# Substitutions in a nanobody against an SMI1/KNR4 family protein

The target is a bacterial SMI1/KNR4 family protein: MAPNDIATIESALGFFLPKSYVDVVTNYPAELANTEAPDFGLFDDPTLIIDANRTVRTDGYCGEPWPDQYVIIGENGCGDYYVVTKNATQFSVGFADHEAMECNPFASNLDEFVAKLIVEQNGG

The starting nanobody, numbered sequentially rather than by an antibody scheme: EVQLVESGGGVVQPGGSLRLSCVASRIIVSERNMAWYRQTPGNQRDWLATISRRGRTKYADSVKGRFTVSRDNAKNTVYLQMNSLRPEDTALYYCRDLRTGYWGQGTLVTVSS

Folding the sequences together gives this model.
């Protein structure tokens, strides 16, 4: 993803993306690029990122208002989202369960998150 | 608002096939991930299959190799082709728009000898 794509996303959403997340998606992991992960893991497309984040803020998520602090970075294909927190000083990846509107811990950092996705793509 | 209408359910013998349809209105199915779930009485809805906006598909292990999700963008319709049906596939089947979380009303599939 190019730096201009980041500016496009931020302009469309009206907030800045966390720097550590920006660093990952502008250097998208090669191990994920040719897998299902761009659709069922970590989004690689500015349009997907904008649509997901805008829709939950406009329409809610599963009948509930979306907590503004959470930024969607991907999905698992089963109705759940992977999220990061807008202003977190420590980067972790949360899991927004479509049944319980709360962020459950998924990964302590992006490297662990990417590693988990690589395992999922290889072992199904 | 979003409306999802499932159809194609019915009664079939074990080993039979059915094709379920999910006709959507007020959304475009090719712009989001669409999924199929099923539910038996007293249980949570189980995820079965998803088709992504890019056309990639993903399946639960219990149906992999027997069920196929597809779509027809011109008809704004998502399909679930169910082959080699078993009595344990008896359930109410739901289509879901994963972007908004909205559900259809469901279509009943009964597999019995």
């Amino acid at each position: 993803m190019a730096p201009n794509d980041i500016a496009t996303i931020e302009s469309a959403l009206g907030f800045f993306l966390p720097k550590s997340y920006v660093d990952v998606v502008t250097n998208y992991p090669a191990e994920l690029a040719n897998t299902e992960a761009p659709d069922f893991g970590l989004f690689d497309d500015p349009t997907l990122i904008i649509d997901a984040n805008r829709t939950v803020r406009t329409d809610g998520y599963c009948g509930e208002p979306w907590p503004d602090q959470y930024v969607i970075i991907g999905e698992n294909g089963c109705g759940d989202y992977y999220v990061v927190t807008k202003n977190a000083t420590q980067f972790s990846v949360g899991f927004a369960d479509h049944e319980a509107m709360e962020c459950n811990p998924f990964a302590s950092n992006l490297d662990e998150f990417v590693a988990k996705l690589i395992v999922e793509q290889n072992g199904g | 608002e979003v409306q999802l209408v499932e159809s194609g359910g019915g009664v079939v013998q074990p080993g039979g096939s059915l094709r379920l349809s999910c006709v959507a209105s007020r959304i475009i199915v090719s712009e989001r991930n669409m999924a199929w779930y099923r539910q038996t009485p007293g249980n949570q809805r189980d995820w079965l299959a998803t088709i992504s906006r890019r056309g990639r598909t993903k399946y639960a292990d219990s149906v992999k190799g027997r069920f196929t999700v597809s779509r027809d963008n011109a008809k704004n319709t998502v399909y679930l082709q169910m082959n080699s049906l078993r009595p344990e596939d008896t359930a109410l089947y739901y289509c879901r728009d994963l972007r908004t979380g909205y559900w259809g009303q469901g279509t009943l599939v009964t597999v019995s000898s």

All structures here are computed, and each verdict on binding comes from a modelled interface rather than a measurement.

Design 1. R53→K, in the binder's CDR2, gives a predicted gain. Like arginine, lysine rests against target L48 and forms a salt bridge with D51, while binder L98 loses its contact with target G79. These contacts do not explain the improvement. K53 enters the baseline.

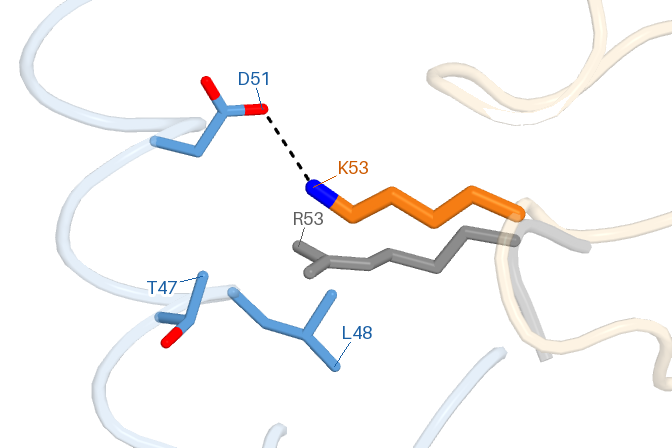
R53→K beside target T47, L48 and D51, with the old side chain in gray, the new one in orange and target residues in blue. Here and below, any dashes link polar atoms that lie close in one sampled model; the description keeps to bonds found in a majority of the models.

Design 2. S52→D, also in CDR2, brings a large predicted loss. Serine fits against target D39 and F40 and hydrogen-bonds to D39, whereas the variant cannot be placed reliably. A likely reason is repulsion between the new carboxylate and D39. The baseline keeps S52.

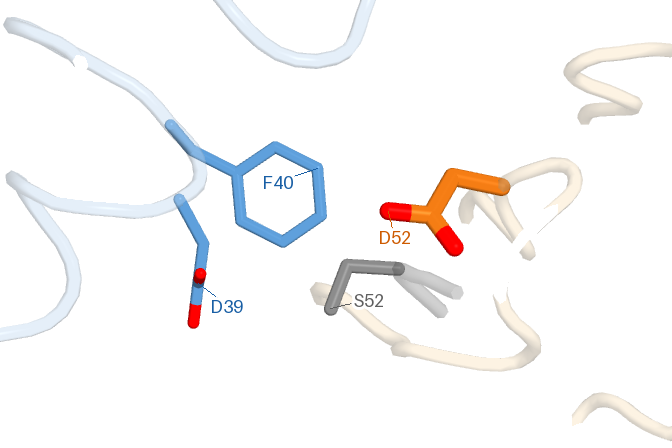
S52→D with target D39 and F40.

Design 3. N33→K/R54→K/R96→D changes all three CDRs, and the predicted loss is large. In the baseline, N33 hydrogen-bonds to target E75, R54 forms salt bridges with target D39 and D44, and R96 hydrogen-bonds to target H98. No dependable complex emerges to show which substitution does the harm, and none is kept.

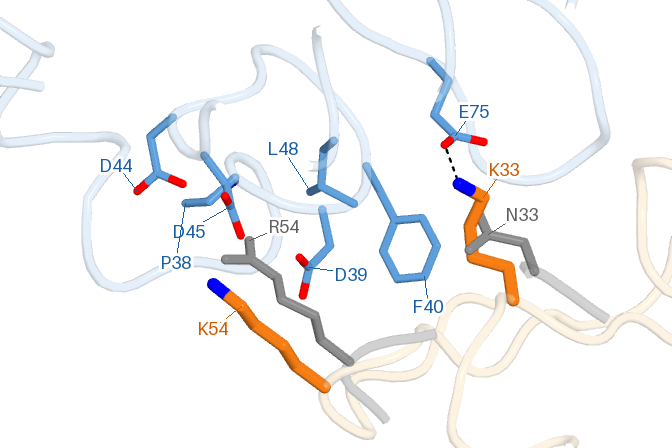
R54→K and N33→K among target P38, D39, F40, D44, D45, L48 and E75.

Design 4. R54→G/K58→Y/L98→T produces a large predicted loss. It removes the CDR2 charges that pair with target D39, D44 and E120, along with the CDR3 leucine touching target C78. Losing positive charge beside an acidic surface plausibly hurts, but the variant's position is uncertain and the effects cannot be separated. The baseline stands.

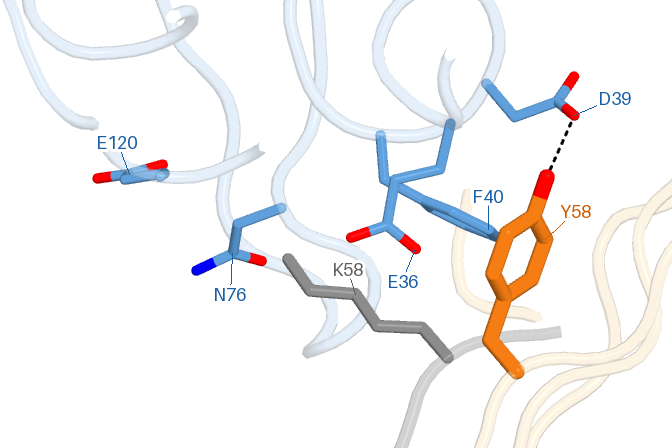
K58→Y with target E36, D39, F40, N76 and E120.

Design 5. K53→S earns a predicted gain. Serine gives up the salt bridge to target D51 and only grazes L48, but the binder shifts. Its R99 now pairs with target D51, touches A52 and makes a backbone hydrogen bond to Y81, while its L98 leaves target C78. The shorter side chain may let CDR3 settle more favorably. S53 is carried forward.

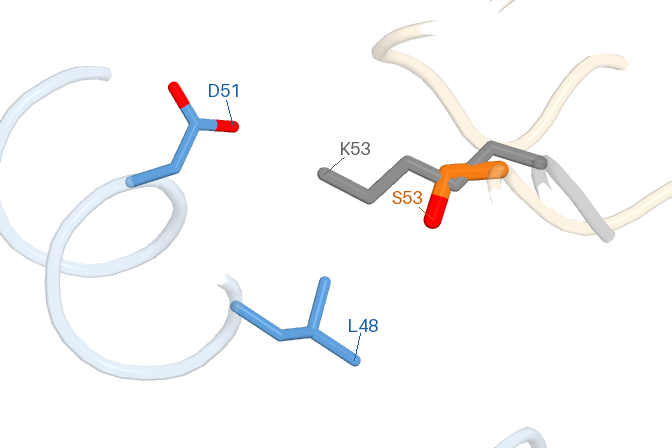
K53→S beside target L48 and D51.

Design 6. N33→T/R99→Y/T100→I, in CDR1 and CDR3, yields a predicted gain. T33 preserves the hydrogen bond to target E75. Y99 trades arginine's salt bridges with target D51 and E75 for packing against Y61, E75 and G79 through Y81, with hydrogen bonds to E75 and the backbones of C62, G77 and D80. I100 keeps the backbone bond to target C62, adds another to G63 and lies against T55 and D59. Binder R32 also pairs with target D59. Broader packing may explain the gain, though no substitution is isolated. All three join the baseline.

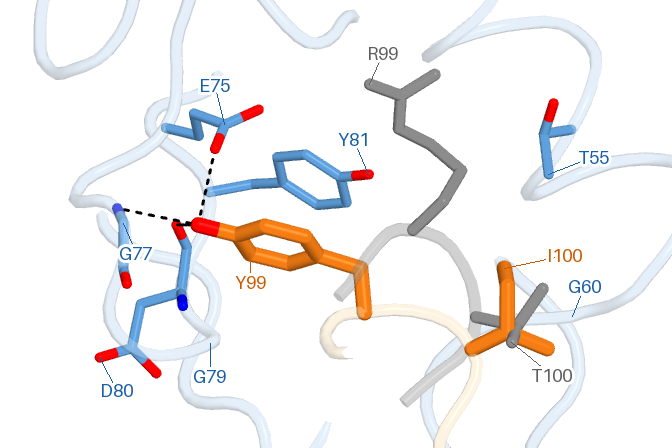
R99→Y and T100→I with target T55, G60, E75, G77, G79, D80 and Y81.

Design 7. With S53→M/R96→H/I100→F comes a large predicted loss. M53 reaches target L48 and F100 covers target T55, V56 and D59, while H96 finds no stable partner. However, CDR3 loses its backbone hydrogen bonds to target C62 and G63, and binder W47 leaves target C78. The added bulk may disturb more than it contributes, and the baseline is unchanged.

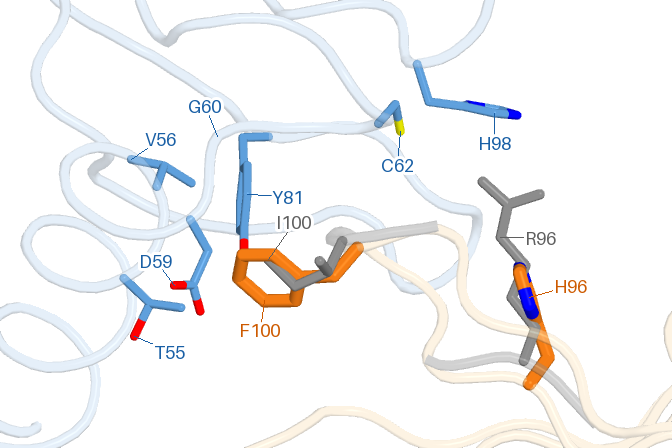
I100→F and R96→H with target T55, V56, D59, G60, C62, Y81 and H98.

Design 8. R96→F, alone in CDR3, results in a large predicted loss. Arginine only brushes target C62 and H98, while phenylalanine packs against H98. Some contacts appear elsewhere, but others vanish, including binder R32's salt bridge with target D59 and binder L98's contact with target C78. R96 stays, and its light contacts suggest an indirect role, perhaps in shaping the loop.

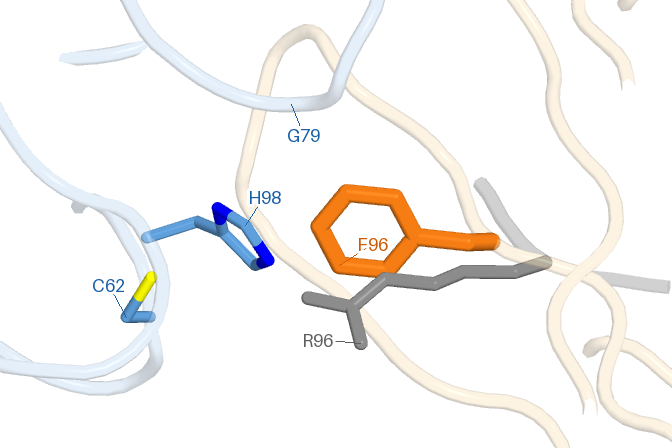
R96→F near target C62, G79 and H98.

Design 9. T50→R, in CDR2, causes a large predicted loss. Threonine sits against target F40 and hydrogen-bonds to the backbone of G77. With arginine, the model finds no convincing arrangement, probably because the long, charged side chain does not fit this close contact. The substitution is dropped.

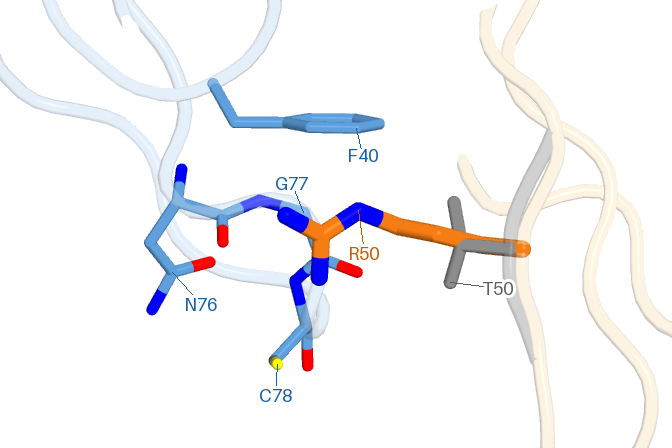
T50→R, overlaid on the baseline's pose, with target F40, N76, G77 and C78.

Design 10. L98→S, in CDR3, registers a predicted loss. Leucine's packing against target C78 and G79 gives way to a backbone hydrogen bond with Y81, and binder Y99 loses touch with target Y61. The polar contact seems a poor exchange for nonpolar cover over this target loop, so L98 remains.

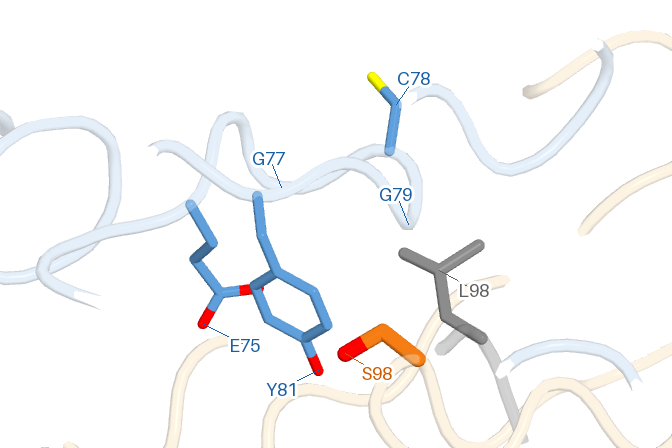
L98→S with target E75, G77, C78, G79 and Y81.

Design 11. T50→V/Y99→W/I100→M delivers a large predicted gain. V50, close to threonine in shape but lacking its hydroxyl, gives up a hydrogen bond and nestles against target F40 and G77. W99 leaves tyrosine's contacts with target Y61, G79 and D80 to lie across the helical residues L48, D51, A52 and T55, and it hydrogen-bonds to E75 and, through its backbone, Y81. M100 retains contact with target D59 and the backbone bond to C62. Binder framework residues Y37 and W47 gain hydrogen bonds to the target backbone at C78 and G77. Tryptophan's broad ring plausibly suits the helix, but the credit belongs to the group, which forms the new baseline.

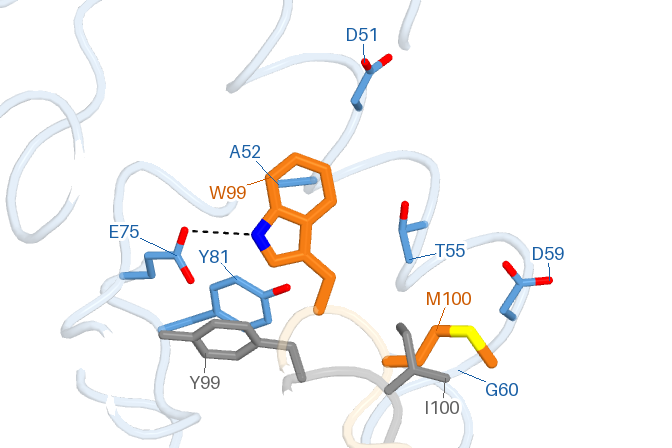
Y99→W and I100→M with target D51, A52, T55, D59, G60, E75 and Y81.

Design 12. K58→H, in CDR2, leads to a predicted loss. Histidine still touches target F40, but the salt bridge with E36 becomes a hydrogen bond and the bond to the N76 backbone disappears. Lysine's reach and charge seem to suit this spot better than a shorter, mostly neutral ring. K58 is retained.

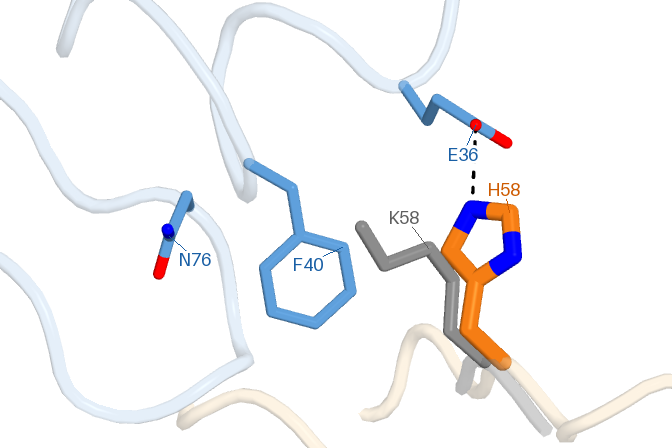
K58→H beside target E36, F40 and N76.

Design 13. For T33→F/R56→V/R96→Y, the result is a large predicted loss. F33 touches more of the target but cannot hydrogen-bond to its E75. V56 forfeits the salt bridge to target D39 and the bond to the T35 backbone, and Y96 merely skims target H98. Binder W99 also loses its hydrogen bonds. New packing apparently fails to repay the missing polar contacts, and all three substitutions are discarded.

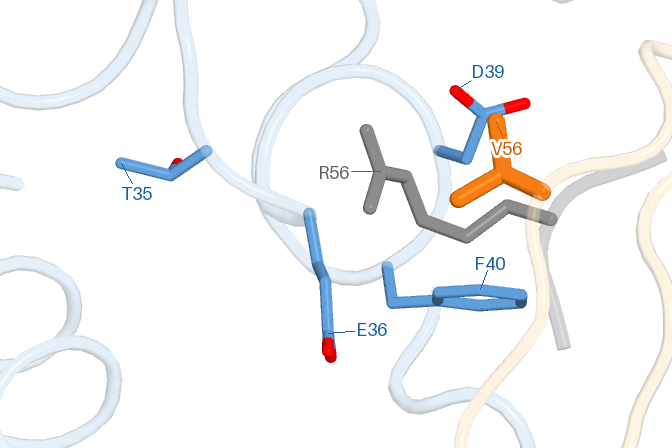
R56→V with target T35, E36, D39 and F40.

Design 14. R54→Y/L98→Y/M100→E gives a large predicted loss. With no trustworthy complex, only the old contacts offer clues. R54 pairs with target D39 and D44, L98 fits against target G77 through G79, and M100 touches target D59. Lost charge pairing, crowding and repulsion between acids could each contribute. The baseline holds.

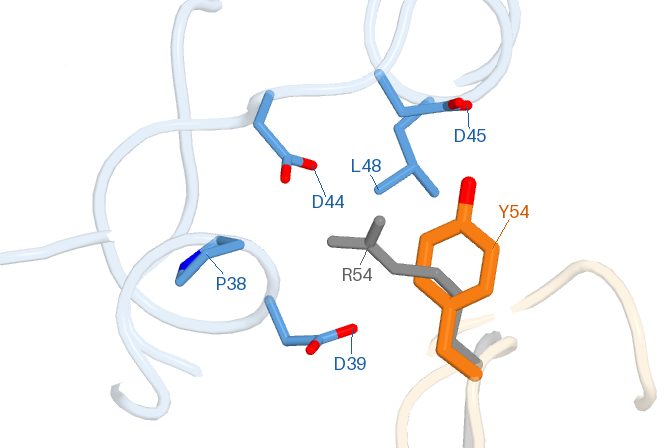
R54→Y, overlaid on the baseline's pose, with target P38, D39, D44, D45 and L48.

Design 15. S52→K/R56→S/G101→D ends in a large predicted loss. In the baseline, S52 and R56 both engage target D39 and F40, and G101 lightly touches target C62. The variant's placement is unresolved. Lysine may be too large for position 52 despite its complementary charge, and serine cannot replace R56's salt bridge. Nothing is carried forward.

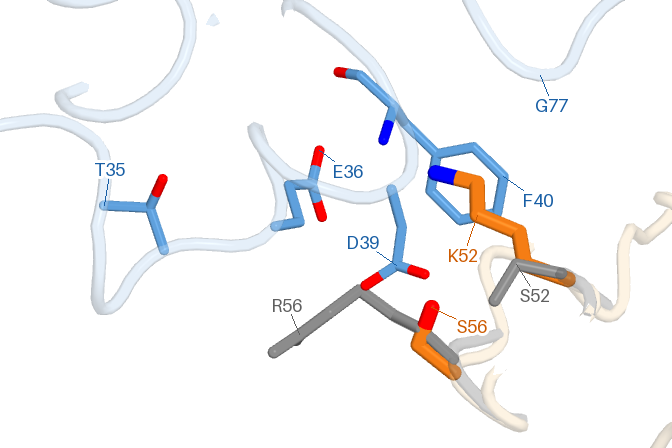
R56→S and S52→K, overlaid on the baseline's pose, with target T35, E36, D39, F40 and G77.

Design 16. S53→T leaves predicted binding about level. Threonine's extra methyl group makes fuller contact with target L48, without an evident benefit. This position appears to accept either small hydroxyl side chain, and the baseline keeps serine.

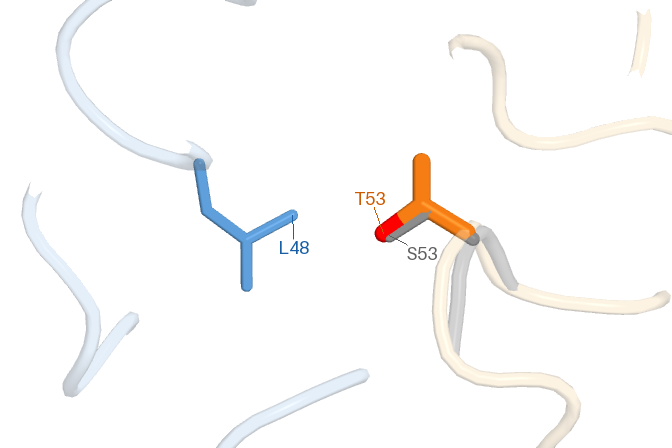
S53→T beside target L48.

Design 17. L98→I incurs a large predicted loss. Leucine lies along target G77, C78 and G79, while its isomer yields no reliable pose. Since the two are similarly hydrophobic, shape is the likely issue: isoleucine branches nearer the backbone and may distort the fit. L98 stays.

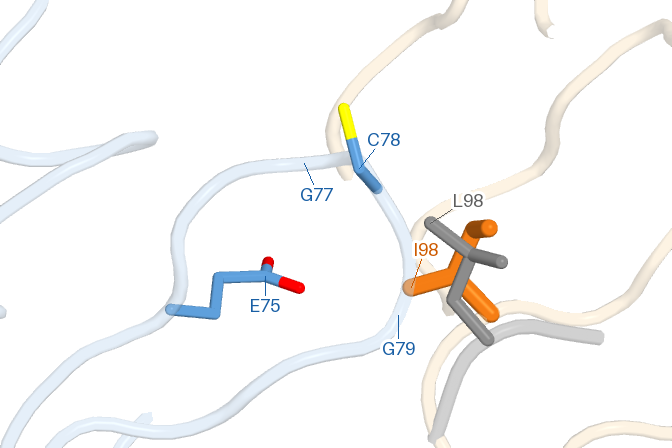
L98→I with target E75, G77, C78 and G79.

Design 18. S53→R/W99→R/M100→T restores three starting residues, for a large predicted loss. R53 forms a salt bridge with target D45, and R99 pairs with target D51 and E75. Yet tryptophan's packing against target L48 and Y81 is gone, and T100 keeps the backbone bond to target C62 without touching D59. Salt bridges here seem not to compensate for lost packing, so the baseline remains.

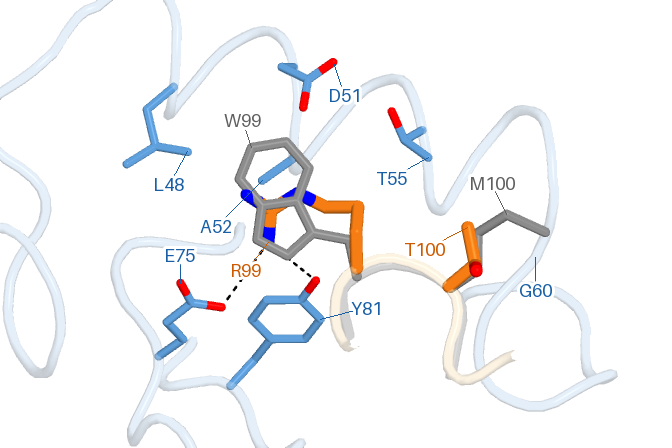
W99→R and M100→T with target L48, D51, A52, T55, G60, E75 and Y81.

The best overall is design 11, which carries N33→T/T50→V/R53→S/R99→W/T100→M and shows a large predicted gain over the start, with a confidently modelled interface: EVQLVESGGGVVQPGGSLRLSCVASRIIVSERTMAWYRQTPGNQRDWLAVISSRGRTKYADSVKGRFTVSRDNAKNTVYLQMNSLRPEDTALYYCRDLWMGYWGQGTLVTVSS

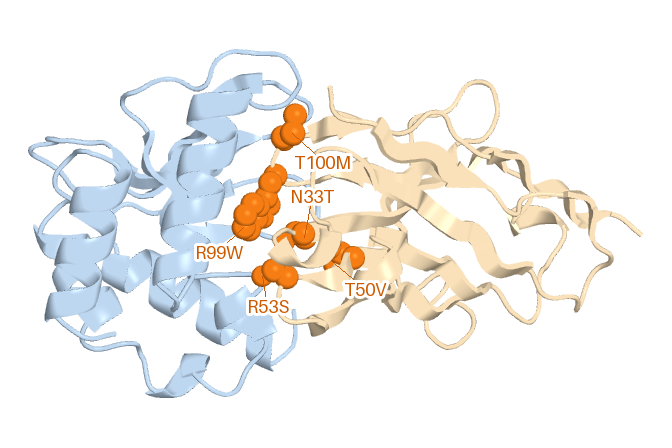
The final complex, with the target in pale blue, the binder in pale orange and side chains that differ from the start as orange spheres.

Against this target, the predictions favor positive charge in CDR2, where binder R54, R56 and K58 meet target E36, D39 and D44. Beside them they favor compact side chains: V50 and S52 against target F40, and serine or threonine at binder position 53. Binder T33 supplies a hydrogen bond to target E75, while binder Y37, W47 and L98 hold the target's G77 to G79 loop.

In CDR3, the favored combination places a broad aromatic residue, W99, across the target's L48 to T55 helix, next to a nonpolar M100 whose backbone bonds to target C62. These two arrive together with V50, so their separate contributions are unknown.

The predictions disfavor aspartate at binder position 52, arginine at 50, histidine at 58 and combinations that strip charge from R54 or R56. Every design replacing R96 or L98 also shows a predicted loss, so neither a lightly contacting residue nor a conservative swap should be assumed safe.